# Mutating a nanobody against immunity protein Imm1

The target was immunity protein Imm1 from Actinomycetes, and the binder was a 121-residue nanobody. All structures and binding effects here were model predictions, so experiments might show something different.

Target sequence: MEASYKHGAGVRLLRGDDDIDSFLAELLGAGPDYRSATIYAVDEAAAEDPSHELVIGVDEATALGAVRYAGDDGEWFSKGEKINPDGVRFTYYGTAHEYPADSEVPLDVVRQALRELLANEGKRPECVTWQAAGD

Starting design: QVQLVESGGGVVQPGRSLRLSCAASGFSDLKLIMGWYRQAPGKQRELVARIIVVSGTINYADSVKGRFTISRDNSKNTMYLQMNSLKPEDTAVYYCAAIAVTLSYDLGQYWGQGTQVTVSS

In silico complex, binder last:
């Protein structure tokens, strides 16, 4: 599983739970310009680009995050239990990306989404409650 | 049970030093981030110092750089904050915090109850 979050840092290979936890710790501590990562569960035998994309956002101060999935079945955002009145934004490569105001989930849900994405070879994680992106 | 317990707070004169301790229990050995936050009256809680456990990377707030030092003793599961050259502006409740995996294998954020640091003449 391949993860990217920072210019010049290259692609990180996440092969199991220890790699996922180490990557999350790094992303959480990377600073205000790097709070989001793009994740692909690549098949080593595949000759083509993956048909899915997972984007995660994380925030150290709140221990919350959000998840966006794009695949053959459409585009999806996480759906949390609360509306953030200030909106939900995660910085990706220094640029703020908007998420639904009710998309924040516990950081453990973001962690479990990564574990399921790896285990199920890029299928949309079932541990996340999803909402469709737009109509 | 998950616990973070701070100690070492008190009242000191400007220019003096204090050392805060944070004892952690109920966690697995997989700690992601450990750190110190503070909250002064009428202000938002702010990061003072943090350690990214796996890499050993340490970050400080600009207001404390060169005066405060964060450290860990893995054998005692304890984190420290050495606060030198204390100023009235450092007056706050100081909180130990962790993002860590518990013994039930859930990742969460945990806070101590806080310890008061007062710097006044």

Residues were numbered sequentially along each chain, without an antibody scheme. The nanobody sat against two target helices and a loop. Along the first helix, binder Leu32 in CDR1 touched Ala25, while in CDR2 Ile52 met Ala25 and Gly29, and Val54 met Ser22. Binder Ile33 and Ile99 rested on target Leu28 and Glu60, and binder Arg50 formed a salt bridge with that glutamate. From CDR3, residues 105 to 107 faced the second helix and Gln109 reached the loop.

Each variant was built on, and compared with, the best design so far, called the template.

1. R50D replaced the CDR2 arginine that paired with target Glu60 and hydrogen-bonded to the backbone of Gly29. The predicted effect on binding was strongly unfavorable. No reliable pose emerged, but aspartate probably both broke the salt bridge and brought a negative charge toward Glu60.

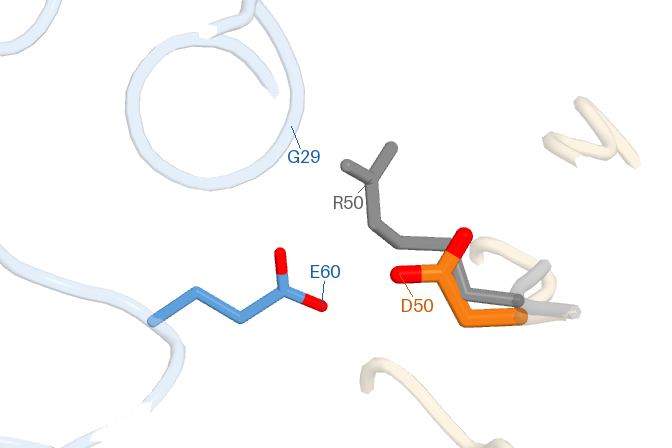
R50D is overlaid on the template's pose, with the old side chain gray, the new one orange, and target Gly29 and Glu60 blue. Only one of the repeated predictions is pictured each time, with dashes for its possible hydrogen bonds; the discussion ignores those that don't recur across predictions.

2. R50H+N59Y+I99D changed the same arginine, a CDR2 asparagine that grazed target Gly29, and the CDR3 isoleucine lying on target Leu28 and Glu60. Following these mutations, the complex showed severely impaired predicted binding. The nanobody could not be placed with confidence. Losing a positive charge and adding a negative one near Glu60 may both have hurt, though the three effects could not be separated.

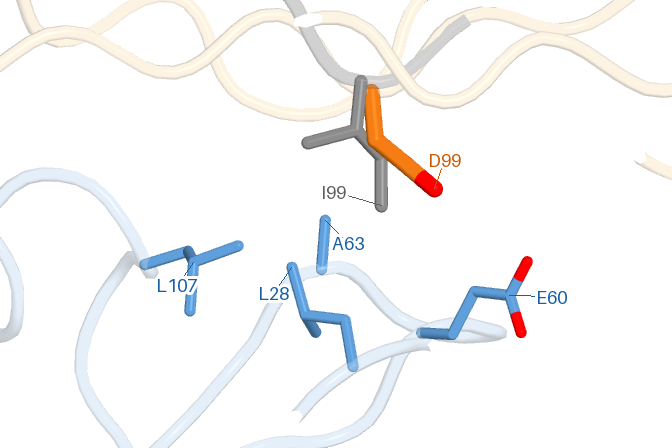
I99D is overlaid on the template's pose beside target Leu28, Glu60, Ala63 and Leu107.

3. V101Y put an aromatic ring in place of a CDR3 valine that lightly touched target Asp21 and Arg111. Binding under this mutation was predicted to be impaired. The new contacts were uncertain, but tyrosine may have been too large for the space between the two helices.

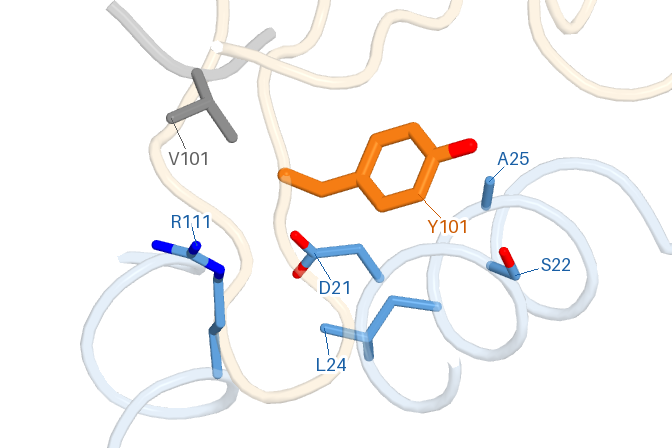
V101Y is superimposed on the template's pose near target Asp21, Leu24, Ala25 and Arg111.

4. L32F+V54P+Q109R altered the leucine on target Ala25, the valine on Ser22, and the glutamine that touched Ala63 and hydrogen-bonded to the backbone of Glu60 and Ala61. The model suggested much looser binding than the template's. It offered no dependable pose. Phenylalanine could have crowded the helix, or proline could have distorted CDR2, but no single mutation could be blamed.

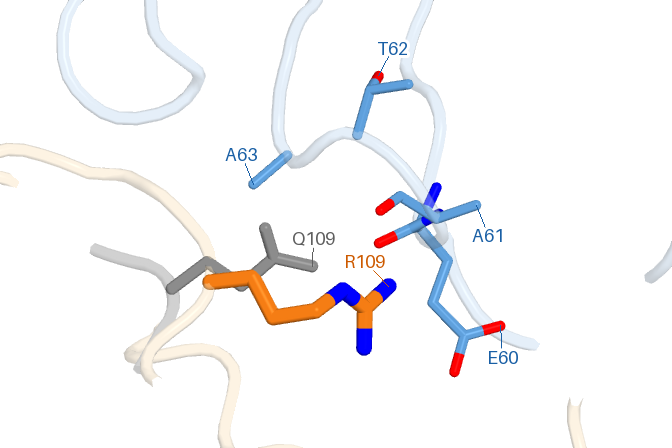
Q109R is laid onto the template's pose beside target Glu60, Ala61, Thr62 and Ala63.

5. D106L removed a CDR3 negative charge that sat close to another on target Asp108. The prediction suggested essentially unchanged binding, and the template was retained. Leucine only brushed Asp108, while binder Arg50 gained packing against target Gly29. Relieving the apparent repulsion seemed to be worth little on its own.

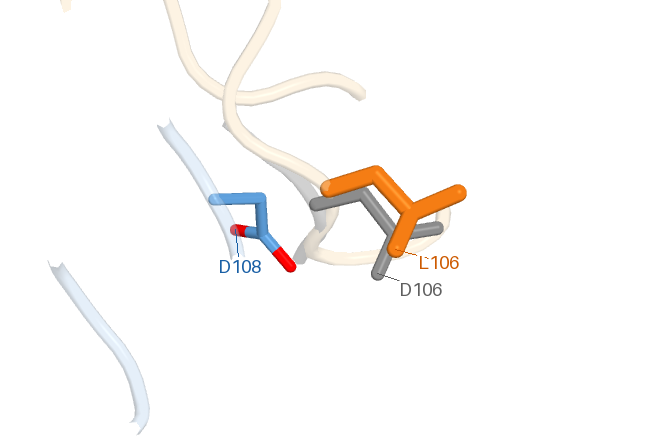
D106L is shown beside target Asp108.

6. L30S exchanged a CDR1 leucine, in marginal contact with target Asp21, for a small polar residue. Predicted binding was enhanced by it, and this variant became the template. Ser30 formed a hydrogen bond with Asp21. A hydroxyl probably suited the carboxylate better than a hydrocarbon side chain, which had no hydrogen bond to offer.

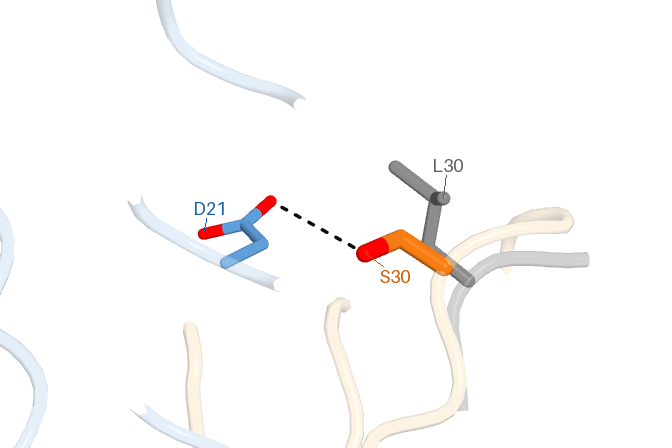
L30S is shown beside target Asp21.

7. S30Y+R50K+L107I changed the serine bonded to target Asp21, the arginine engaging Gly29 and Glu60, and binder Leu107. That CDR3 leucine lay against target Leu107, Asp108 and Arg111, with a backbone hydrogen bond to Asp108. The computed effect was highly unfavorable. No trustworthy contacts were available to explain it. Tyrosine was far bulkier than serine, and even the two conservative swaps altered reach or branching, so any of the three could have contributed.

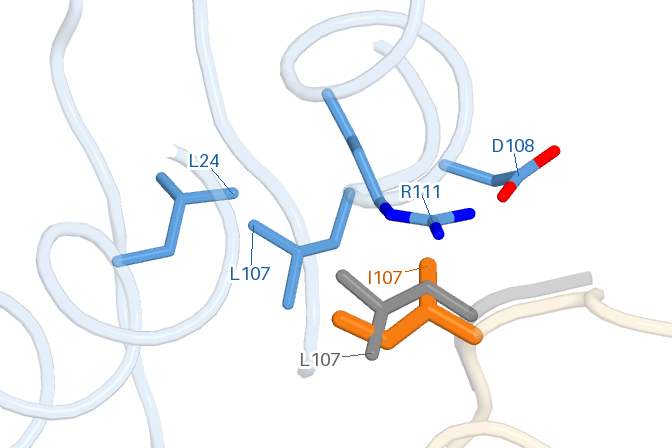
The binder's L107I is shown with target Leu24, Leu107, Asp108 and Arg111.

8. R50F+I99R+Q109V replaced three residues around target Glu60: its salt-bridge partner, an isoleucine packed against it and Leu28, and the glutamine bonded to its backbone. After these mutations, modeled binding was greatly weakened. The pose was unresolved. Arginine at 99 did not rescue the combination, perhaps because the patch needed charge and hydrophobic packing in particular places.

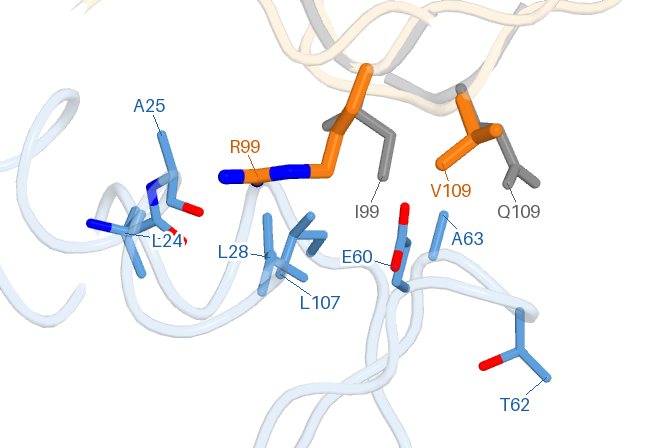
I99R and Q109V are overlaid on the template's pose near target Leu28, Glu60, Thr62 and Ala63.

9. V101N introduced a small amide where valine had skimmed target Asp21 and Arg111. Binding under V101N was predicted to be heavily impaired. No convincing pose was found. Because asparagine was close to valine in size, bulk alone seemed unlikely to explain this position's sensitivity, and hydrophobic character probably mattered too.

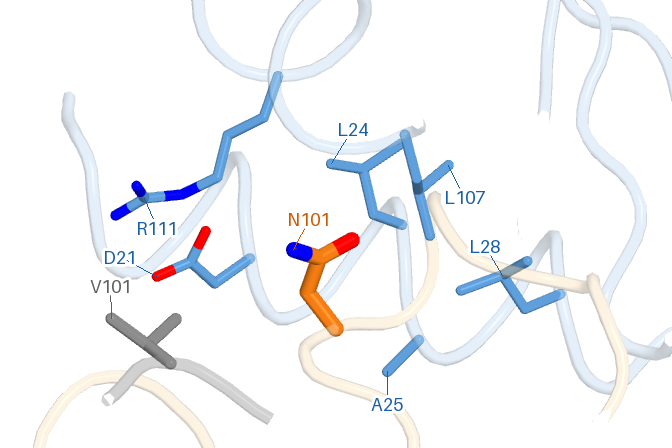
V101N is superimposed on the template's pose among target Asp21, Leu24, Leu28, Leu107 and Arg111.

10. L32F+M34V+V54P changed the leucine now touching target Leu24 and Ala25, a CDR1 methionine without a consistent target contact, and the valine on target Ser22. The model pointed to far looser binding than the template's. Again there was no reliable placement. L32F and V54P had also appeared together in variant 4, which cast suspicion on the pair without distinguishing between them.

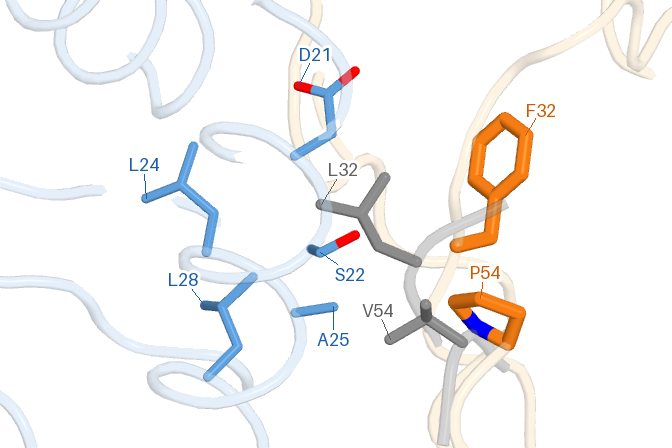
L32F and V54P are laid onto the template's pose along target Asp21, Ser22, Leu24, Ala25 and Leu28.

11. D106K reversed the charge of the aspartate next to target Asp108. The calculation suggested about the same binding, so the template stayed. Lysine made only a glancing contact with Asp108 and no salt bridge. As with leucine, the side chain may have been too loosely engaged for its charge to matter.

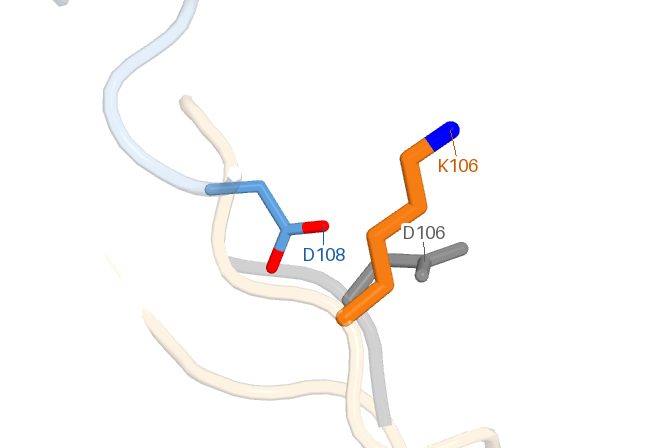
D106K is shown next to target Asp108.

12. V101K placed a long, positive side chain at the valine bordering target Asp21 and Arg111. Predicted binding was sharply diminished by it. The pose was uncertain, but lysine may have been repelled by Arg111 or poorly accommodated by the nearby target leucines. All three replacements were consistent with a preference for a compact, nonpolar residue.

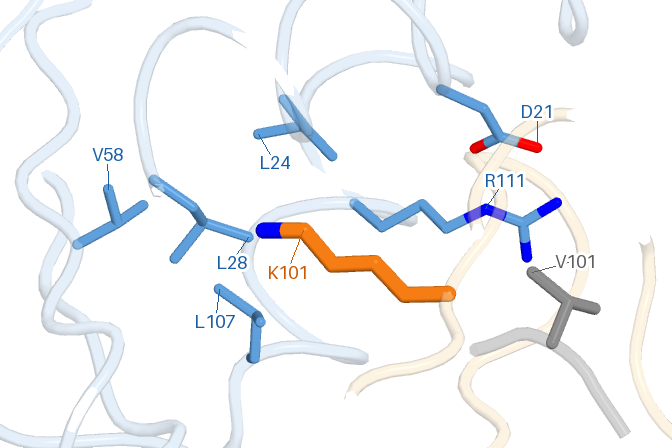
V101K is overlaid on the template's pose among target Asp21, Leu24, Leu28, Val58, Leu107 and Arg111.

13. Y105D replaced a CDR3 tyrosine whose contact was a backbone hydrogen bond to target Arg111. The predicted effect was strongly favorable, and the variant became the template. Asp105 kept that bond and added salt bridges to target Arg111 and Arg115, although binder Arg50 lost its hydrogen bond to target Gly29. The two arginines, one helical turn apart, probably formed a positive patch that tyrosine had left unmatched.

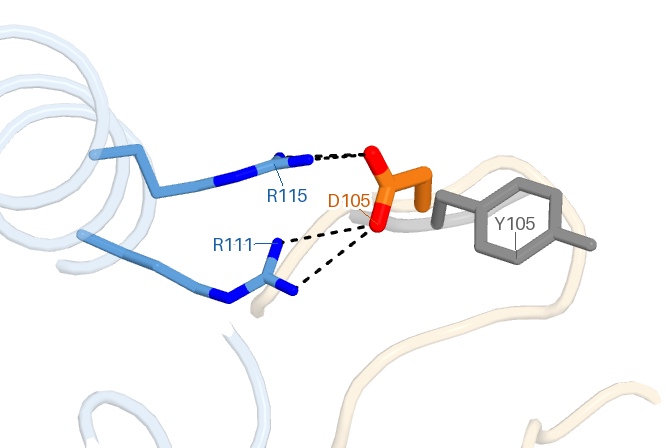
Y105D is shown with target Arg111 and Arg115.

14. M34V+D106K+Q109R changed the methionine that lacked a stable contact, the aspartate near target Asp108, and the glutamine, which by now only touched target Ala63. Following these mutations, the complex showed improved predicted binding, and all three were carried forward. Arg109 hydrogen-bonded to the backbone of target Glu60 and Ala61 while still touching Ala63, and Lys106 rested against target Asp108. Val34 made no lasting contact, and binder Asp105 lost its backbone bond to target Arg111. Arginine's reach to the loop was a plausible source of the gain, though it was not isolated. Its presence here also suggested that Q109R alone had not caused the loss in variant 4.

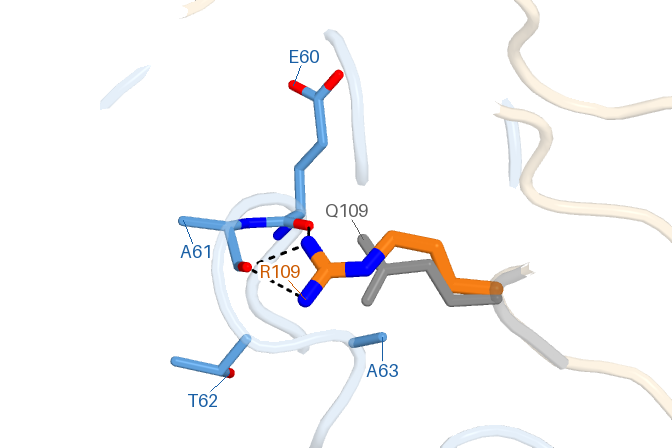
Q109R is shown with target Glu60, Ala61, Thr62 and Ala63.

15. V34M restored methionine where valine had no persistent target contact. Predicted binding under this reversal was preserved, and the template kept Val34. Methionine did not engage the target either, although binder Ser30 gained packing against target Asp21. Position 34 therefore seemed to have contributed little to the preceding gain.

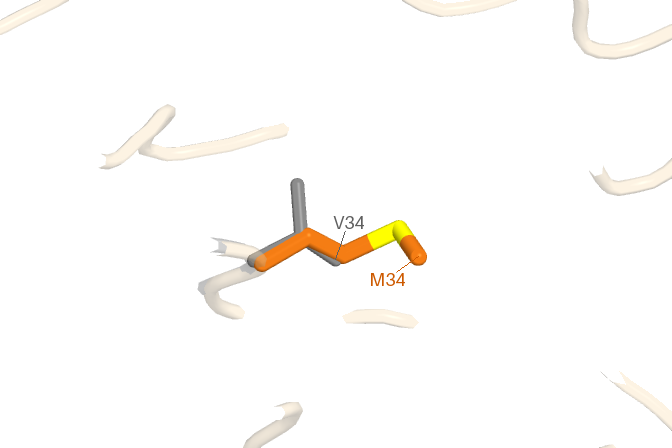
V34M is shown with no target residue near enough to draw.

16. R109V shortened the side chain that touched target Ala63 and bonded to the backbone of Glu60 and Ala61. The modeled complex suggested looser binding, so arginine stayed. Valine kept the Ala63 contact but lost the hydrogen bonds, supporting the inference that this position needed a long hydrogen-bond donor as well as packing.

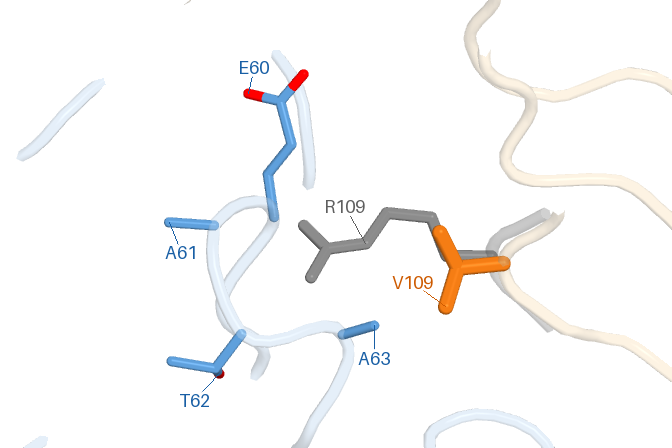
R109V is shown with target Glu60, Ala61, Thr62 and Ala63.

The best design overall was variant 14, carrying L30S+M34V+Y105D+D106K+Q109R. Its interface was modeled with confidence, and its predicted binding was far better than the starting design's.

Final design: QVQLVESGGGVVQPGRSLRLSCAASGFSDSKLIVGWYRQAPGKQRELVARIIVVSGTINYADSVKGRFTISRDNSKNTMYLQMNSLKPEDTAVYYCAAIAVTLSDKLGRYWGQGTQVTVSS

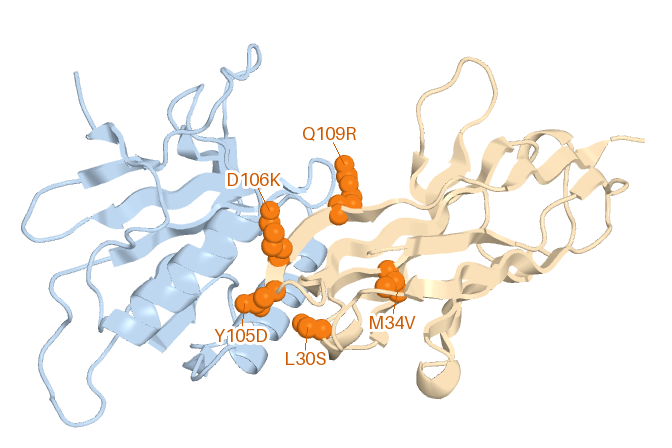
The final complex is shown with the target pale blue, the binder pale orange, and the side chains that differ from the start as orange spheres.

The predictions favored a binder that matched the target's polar groups at four places: an acidic residue at 105 for target Arg111 and Arg115, a small hydroxyl at 30 for Asp21, arginine at 50 for the Glu60 side chain, and a long donor such as arginine at 109 for the backbone of Glu60 and Ala61. Of the mutations tried, Y105D gave the largest predicted gain.

Between these sites, the favored designs kept aliphatic side chains at binder positions 32, 33, 52, 54, 99, 101 and 107. Only Val101 was tested alone, and it accepted neither an aromatic, a polar nor a positive replacement, despite its faint initial contacts. Positions 34 and 106 tolerated the alternatives tried. The predictions argued against a negative charge facing target Glu60, a short hydrophobic residue at 109 and, less conclusively, phenylalanine at 32 combined with proline at 54.